Scientist: The target is a phasin domain-containing protein from Alphaproteobacteria, possibly just one domain of it, and the binder is a nanobody.

Target sequence: MRRSPRNTLLDAEQHRRNASAFAVRAASTTSVDEQDHFARMARTSELLAKNADWLKSIDGFLADWRPKPTTARSPG

Starting nanobody: DVQLVESGGGLVQPGGSLRLSCAASESIFSSSLLAWYRQGPGEQRELVAVIFSSGSAGYADSVKGRFTISRDNAKNMVYLLMSNLRPEDTAVYYCNRVGRRPWGQGTQVTVSS

A model of the two together, with the target as the first chain:
Amino acid sequence: MRRSPRNTLLDAEQHRRNASAFAVRAASTTSVDEQDHFARMARTSELLAKNADWLKSIDGFLADWRPKPTTARSPG
Amino acid sequence: DVQLVESGGGLVQPGGSLRLSCAASESIFSSSLLAWYRQGPGEQRELVAVIFSSGSAGYADSVKGRFTISRDNAKNMVYLLMSNLRPEDTAVYYCNRVGRRPWGQGTQVTVSS
């Protein structure tokens, strides 16, 4: 049995694909209970995508913070 | 209360473009899922596109790559930009929250030579 990698759980693009699929399912069904269920799953997936985007932006900021040669003023 | 008003429909030639607009009340814009649907002659209403309050979007397979849904939260507007229109896109287009009623009157899009 294969274990899911943590970076898969942080992949914003996968979460957005899931959100889109759930949103389309919610909007396509005639059952109110199913509409509500899939709409909640779509919203949760969208929030996970936003969290993954935020975590990715923090990683990019930290990577840019690495020391640069001291011939110039460091950017902020 | 009237909650959603669709506009921007019309007659257009195949291959043409058209932008639909949906004016919504502030309470409707608190919803995370707004959508465009369409209903062709003798057909059931079907999803076209859905948009989250974040601006992220989903599309029916039949319109992917041709249609773009967007929103302007400052104006409480949702838009559907339709490009490369085909005769099978002929329908009344409706804007609504996913799974909610009532429906507006819609806006007619007719694609014909």

How does it sit?

Colleague: It lies against two alanine-rich helical stretches of the target. With the nanobody numbered sequentially, L33 in CDR1 rests on target A39, framework residues Y37 and L47 meet A27, and L47 also reaches V24. In CDR2, V50 touches A23, F52 spans A19, A23, A42 and E46, and S54 and S56 hydrogen-bond to E46. V98 in CDR3 lies against A26 and A27. All structures and binding changes here are computed predictions, not measurements.

Scientist: What happens with S32K, L33Y and G58A together?

Colleague: That candidate ranks lower than the start. Originally, S32 grazes target R43, L33 contacts A39 and G58 skims S20. The mutant has no reliable pose, so its contacts are unknown. A lysine near R43 could be repelled, but any of the mutations might be responsible.

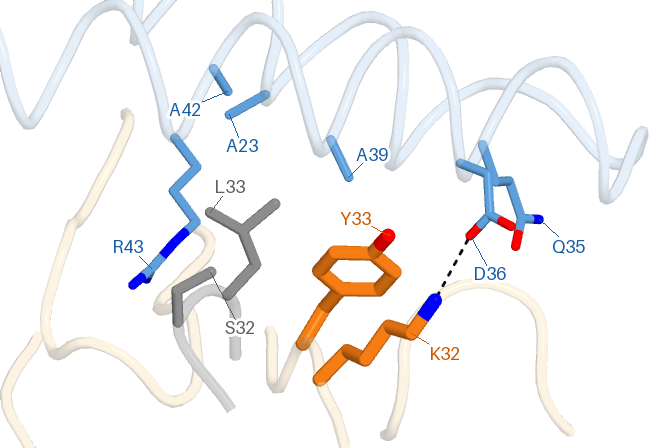
L33Y and S32K near target Q35, A39 and R43, with old side chains gray, new ones orange and target residues blue. The close-ups each come from a single predicted structure, whose polar contacts are dashed; the description keeps to bonds found in a majority of the models.

Scientist: And S54V with S56Y, in CDR2?

Colleague: The pair is expected to hurt. Both serines hydrogen-bond to target E46. Valine has no hydroxyl, and tyrosine holds its own much farther out, so those bonds may be lost, though the candidate cannot be placed confidently.

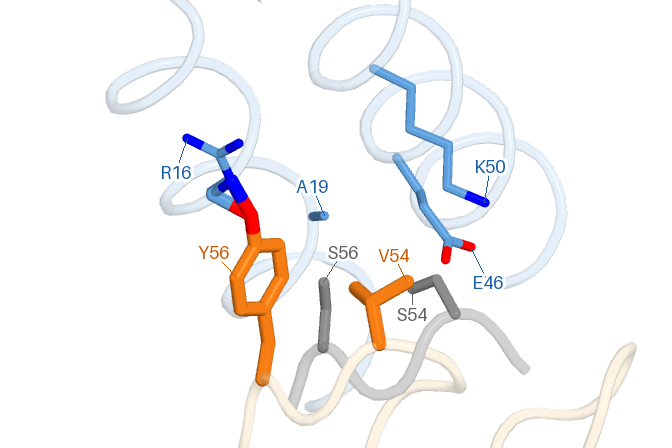
S56Y and S54V with target R16, A19, E46 and K50.

Scientist: How about L33Y, F52Y and G58T?

Colleague: This also ranks below the start, without a dependable pose. L33 and F52 face largely nonpolar surface, including target A39, A23 and A42, where a hydroxyl might find no partner. Threonine also adds bulk beside target S20. The effects can't be separated.

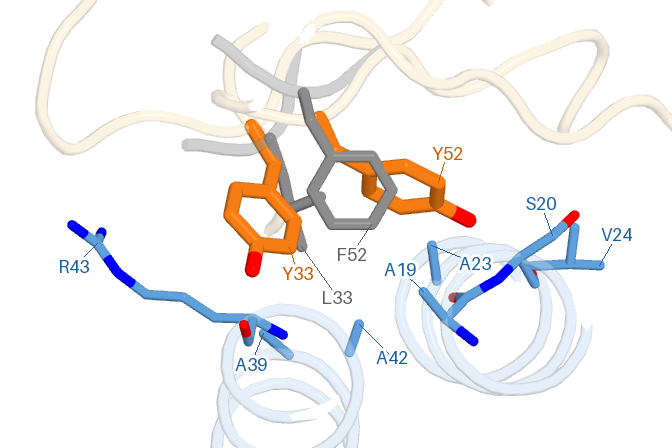
F52Y and L33Y laid onto the earlier design's pose, with target A23, A39 and A42.

Scientist: What about S56D, G58N and Y59R?

Colleague: They are predicted to be deleterious, and the pose is uncertain. G58 and Y59 only brush target S20 and V24, respectively. S56D is a plausible culprit, since it swaps a hydrogen-bond donor to E46 for a like charge, but it isn't tested alone.

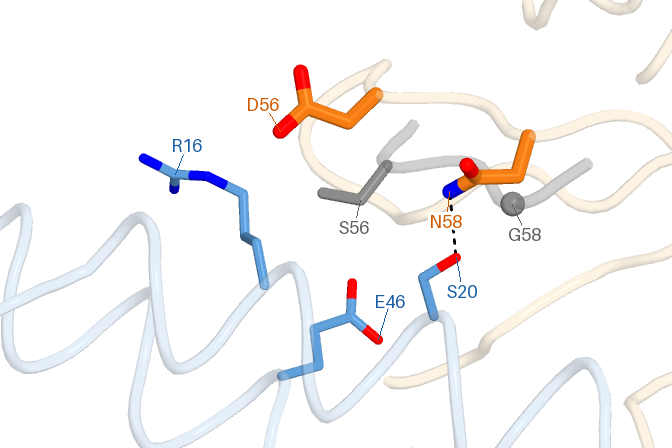
S56D and G58N beside target R16, S20 and E46.

Scientist: What do S56L and V98I do?

Colleague: This candidate ranks higher and becomes the current lead. L56 gives up serine's hydrogen bond and lies against target R16 and E46, whose side chains have nonpolar stems. I98 keeps valine's contacts with A26 and A27, and the backbone of binder A57 gains a hydrogen bond to S20. Better packing may outweigh the lost bond, though neither mutation can take sole credit.

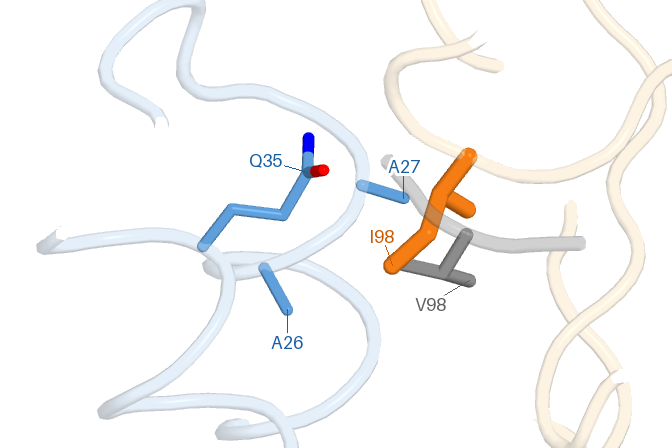
V98I with target A26, A27 and Q35.

Scientist: From that lead, what about L56F, A57I and G58D?

Colleague: They rank far lower, with no trustworthy pose. In the lead, L56 meets R16 and E46, A57 bonds to S20, and G58 lies just off S20 and V24. Enlarging these consecutive residues may crowd the target helix.

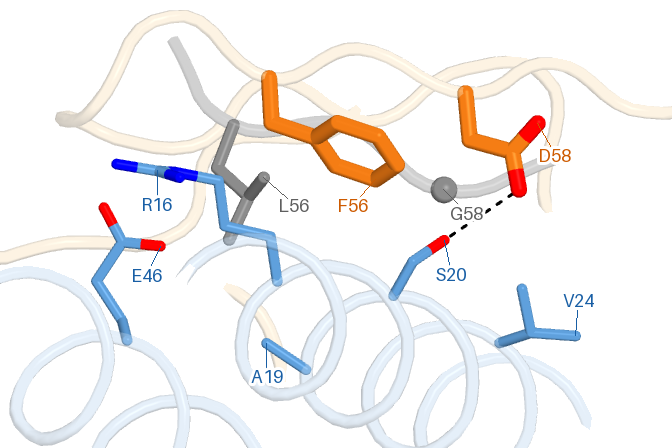
L56F and G58D near target R16, S20, V24 and E46.

Scientist: And F52W alone?

Colleague: It is expected to hurt badly. F52 fits against target A23, A42 and E46, whereas the tryptophan version has no convincing placement. The larger ring system probably doesn't suit that space.

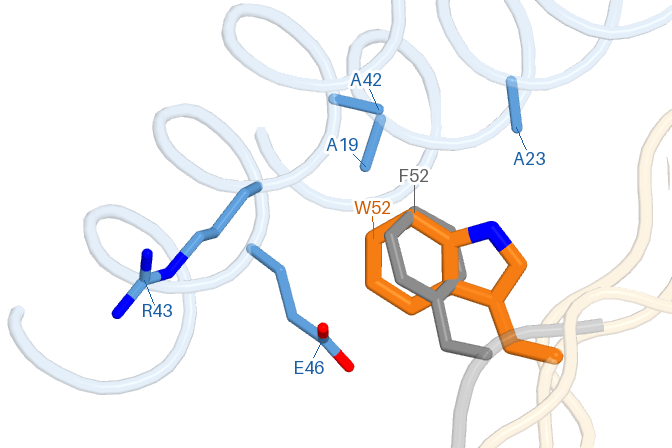
F52W among target A19, A23, A42, R43 and E46.

Scientist: How does L33I fare?

Colleague: It ranks far below the current lead. Leucine sits against target A39, while isoleucine only grazes A39, A42 and R43. The two are equal in size, but isoleucine branches closer to the backbone, which suggests that shape matters here as well as hydrophobicity.

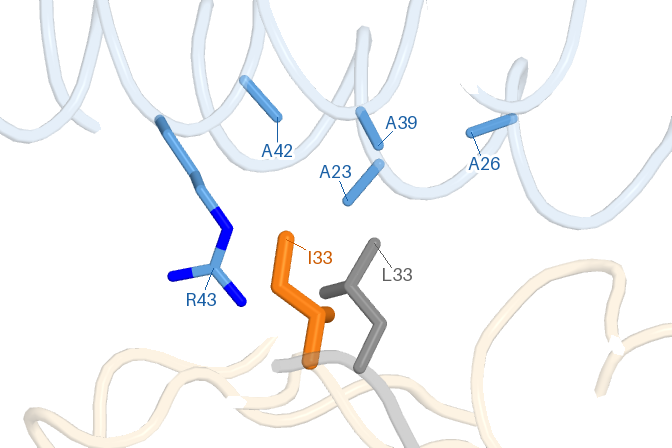
L33I with target A39, A42 and R43.

Scientist: What comes of S54H, A57E and I98P?

Colleague: The combination is predicted to be neutral, so the lead stays. H54 keeps the hydrogen bond to E46 and adds contact with R43. E57 retains the bond to S20, which uses the backbone. P98 holds A27, loses A26 and makes a backbone hydrogen bond to Q35. Meanwhile, binder F52 trades E46 for A39 and R43, and L56 trades R16 for A19. Gains and losses may cancel.

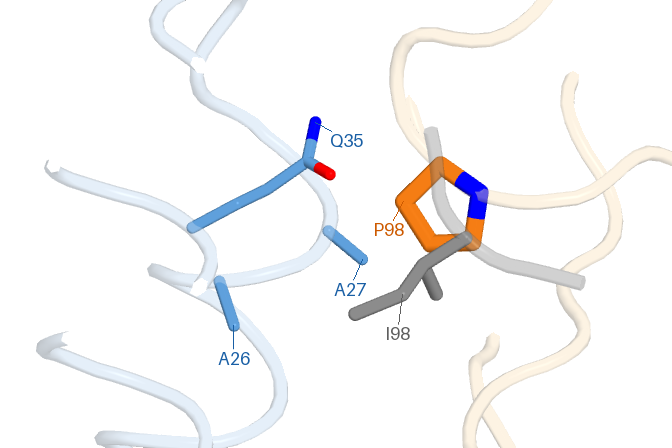
I98P beside target A26, A27 and Q35.

Scientist: And L33V with V50T?

Colleague: That candidate ranks much lower and yields no reliable pose. Valine shortens the side chain that reaches target A39, and threonine puts a hydroxyl where V50 meets A23 and V24. Either could weaken the nonpolar packing.

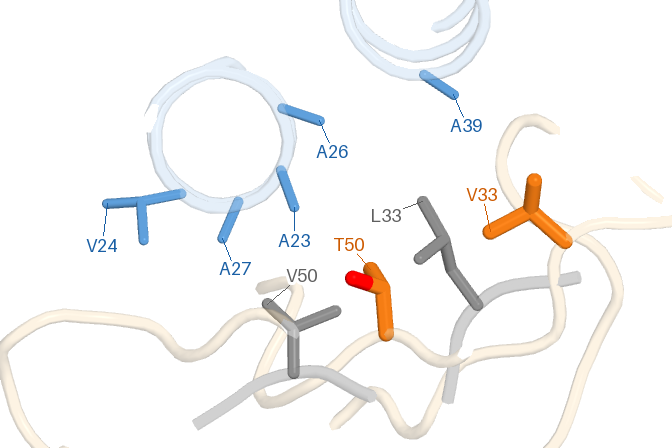
V50T and L33V with target A23, V24 and A39.

Scientist: What does A57R do by itself?

Colleague: It is predicted to be strongly deleterious, leaving the pose unresolved. The backbone bond from A57 to target S20 doesn't explain this, since glutamate keeps it in the neutral candidate. Positive charge might be unwelcome, but that is a guess.

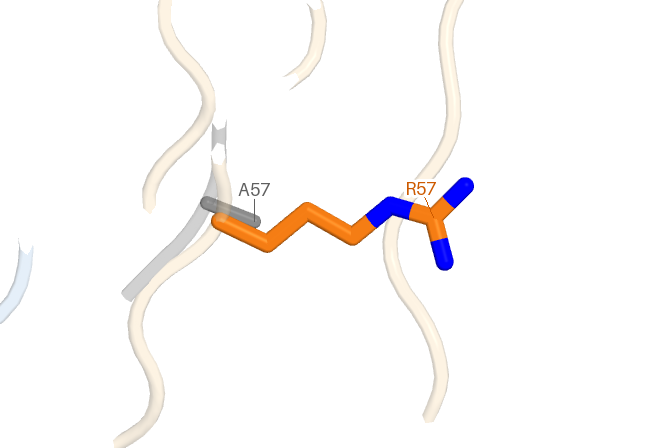
A57R, with no target residue close enough to be drawn.

Scientist: How about R101S, in CDR3?

Colleague: R101S is expected to help, and it joins S56L and V98I in the current lead. Neither the arginine nor the serine touches the target consistently, so contacts don't account for the gain. An indirect effect on loop shape or charge is possible.

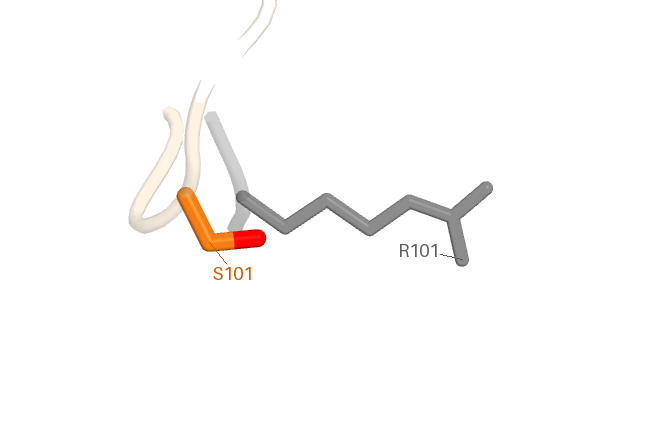
R101S, with no target residue near enough to be shown.

Scientist: On that background, what about L33F, L56T and I98S?

Colleague: Together they are predicted to be beneficial, and all are carried forward. In the previous lead, L33 only skims target A23, whereas F33 lies against A26, A27 and Q35. I98 covered those same residues, and the smaller S98 keeps just the backbone bond to Q35, so the ring may be taking over isoleucine's role. T56 leaves R16 for A19 and E46, and its hydroxyl can restore the hydrogen bond to E46. Elsewhere, binder R100 gains contact with T30, and F52 picks up A39 while releasing A19 and E46. The credit belongs to the set.

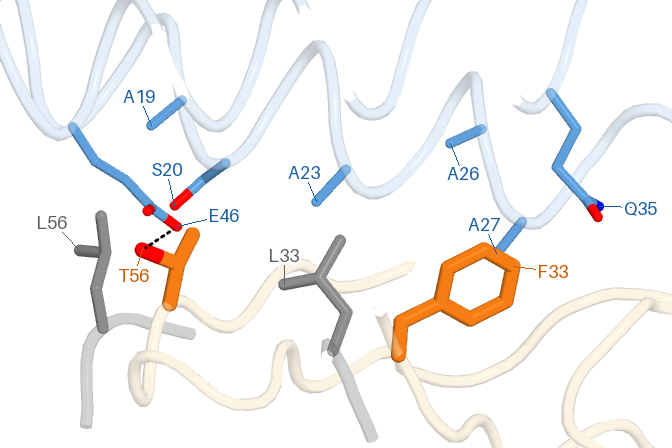
L56T and L33F with target A19, A26, A27, Q35 and E46.

Scientist: What happens with F52V and S98N?

Colleague: The ranking drops sharply. F52 bridges target A23, A39 and A42, but valine reaches only A23, and binder T56 stops packing against E46. N98 preserves the backbone bond to Q35, so losing the ring is the likelier cause, although it isn't isolated.

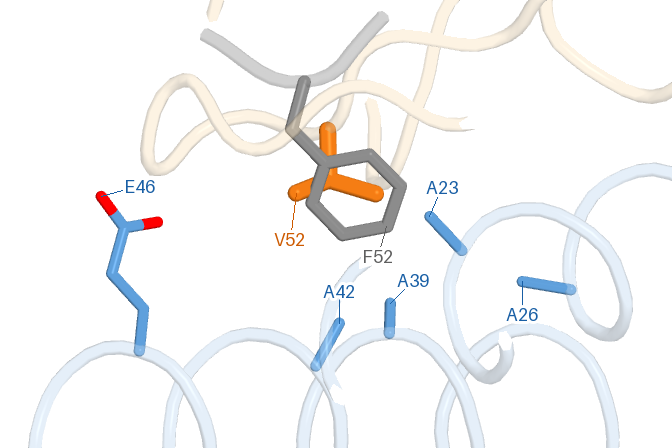
F52V with target A23, A39, A42 and E46.

Scientist: And F52Y on its own?

Colleague: It is expected to hurt considerably. Tyrosine keeps target A23 and A42 but loses A39. Its hydroxyl may be hard to accommodate among these alanines. With the tryptophan and valine results, this suggests a site closely matched to phenylalanine.

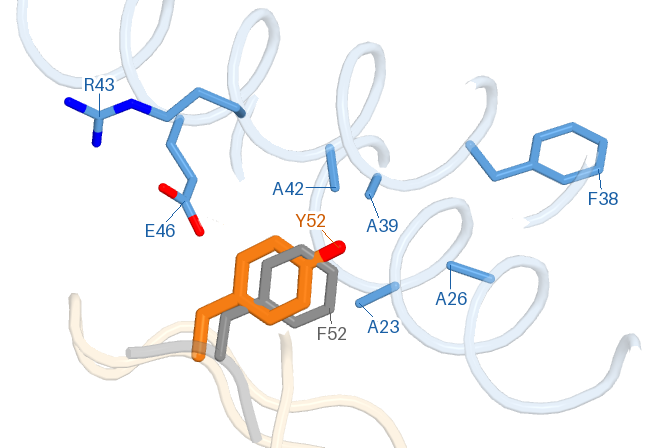
F52Y among target A23, A39, A42 and R43.

Scientist: What about S54I, A57R and G58F?

Colleague: That candidate ranks far lower than the current lead and cannot be placed with confidence. Isoleucine can't make S54's hydrogen bond to target E46, and phenylalanine adds bulk where G58 skims S20 and V24. A57R is already predicted to hurt alone, so this says little about the others.

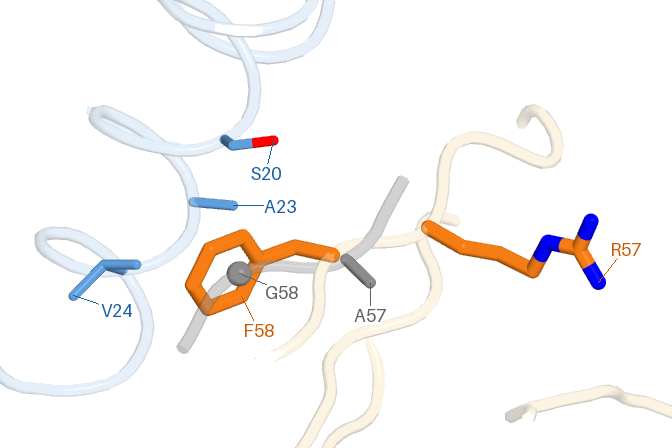
G58F and A57R near target S20, A23 and V24.

Scientist: Which design comes out best overall?

Colleague: The one carrying L33F, S56T, V98S and R101S. It ranks far higher than the start, with a moderately confident predicted interface.

Final sequence: DVQLVESGGGLVQPGGSLRLSCAASESIFSSSFLAWYRQGPGEQRELVAVIFSSGTAGYADSVKGRFTISRDNAKNMVYLLMSNLRPEDTAVYYCNRSGRSPWGQGTQVTVSS

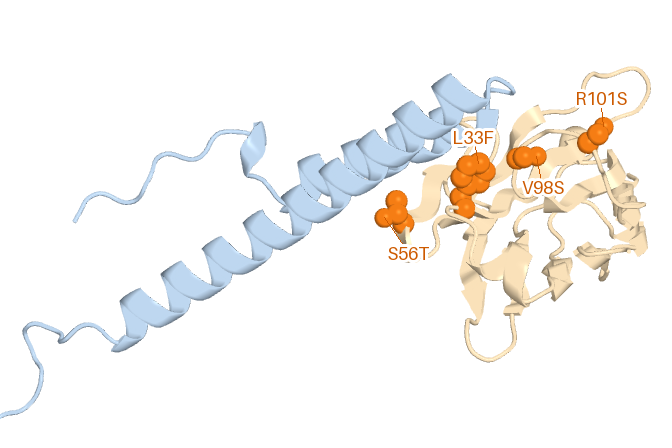
The whole final complex, with the target pale blue, the binder pale orange and side chains that differ from the start as orange spheres.

Scientist: So what does this target want from a binder?

Colleague: The predictions favor well-fitted nonpolar side chains over its alanine-rich helices. Binder F52 covers target A23, A39 and A42, while L47 and V50 cover the patch around V24 and A27. F33 meets A26, A27 and Q35, and is favored in company with a small S98 and T56.

Hydrogen bonds surround that core. Target E46 pairs with donors at binder 54 and 56, here serine and threonine, though histidine at 54 and leucine at 56 are tolerated in combinations. The backbones of binder A57 and S98 bond to S20 and Q35, Y37 bonds to the backbone of A27, and R100 bonds to Q35 and the backbone of T30. Serine is preferred over arginine at 101, without an evident contact.

The clearest things to avoid in the binder are tryptophan or tyrosine at 52, isoleucine at 33 and arginine at 57. Replacing G58, or putting an aromatic or acidic residue at 56, also looks risky, but that evidence comes only from combined mutations.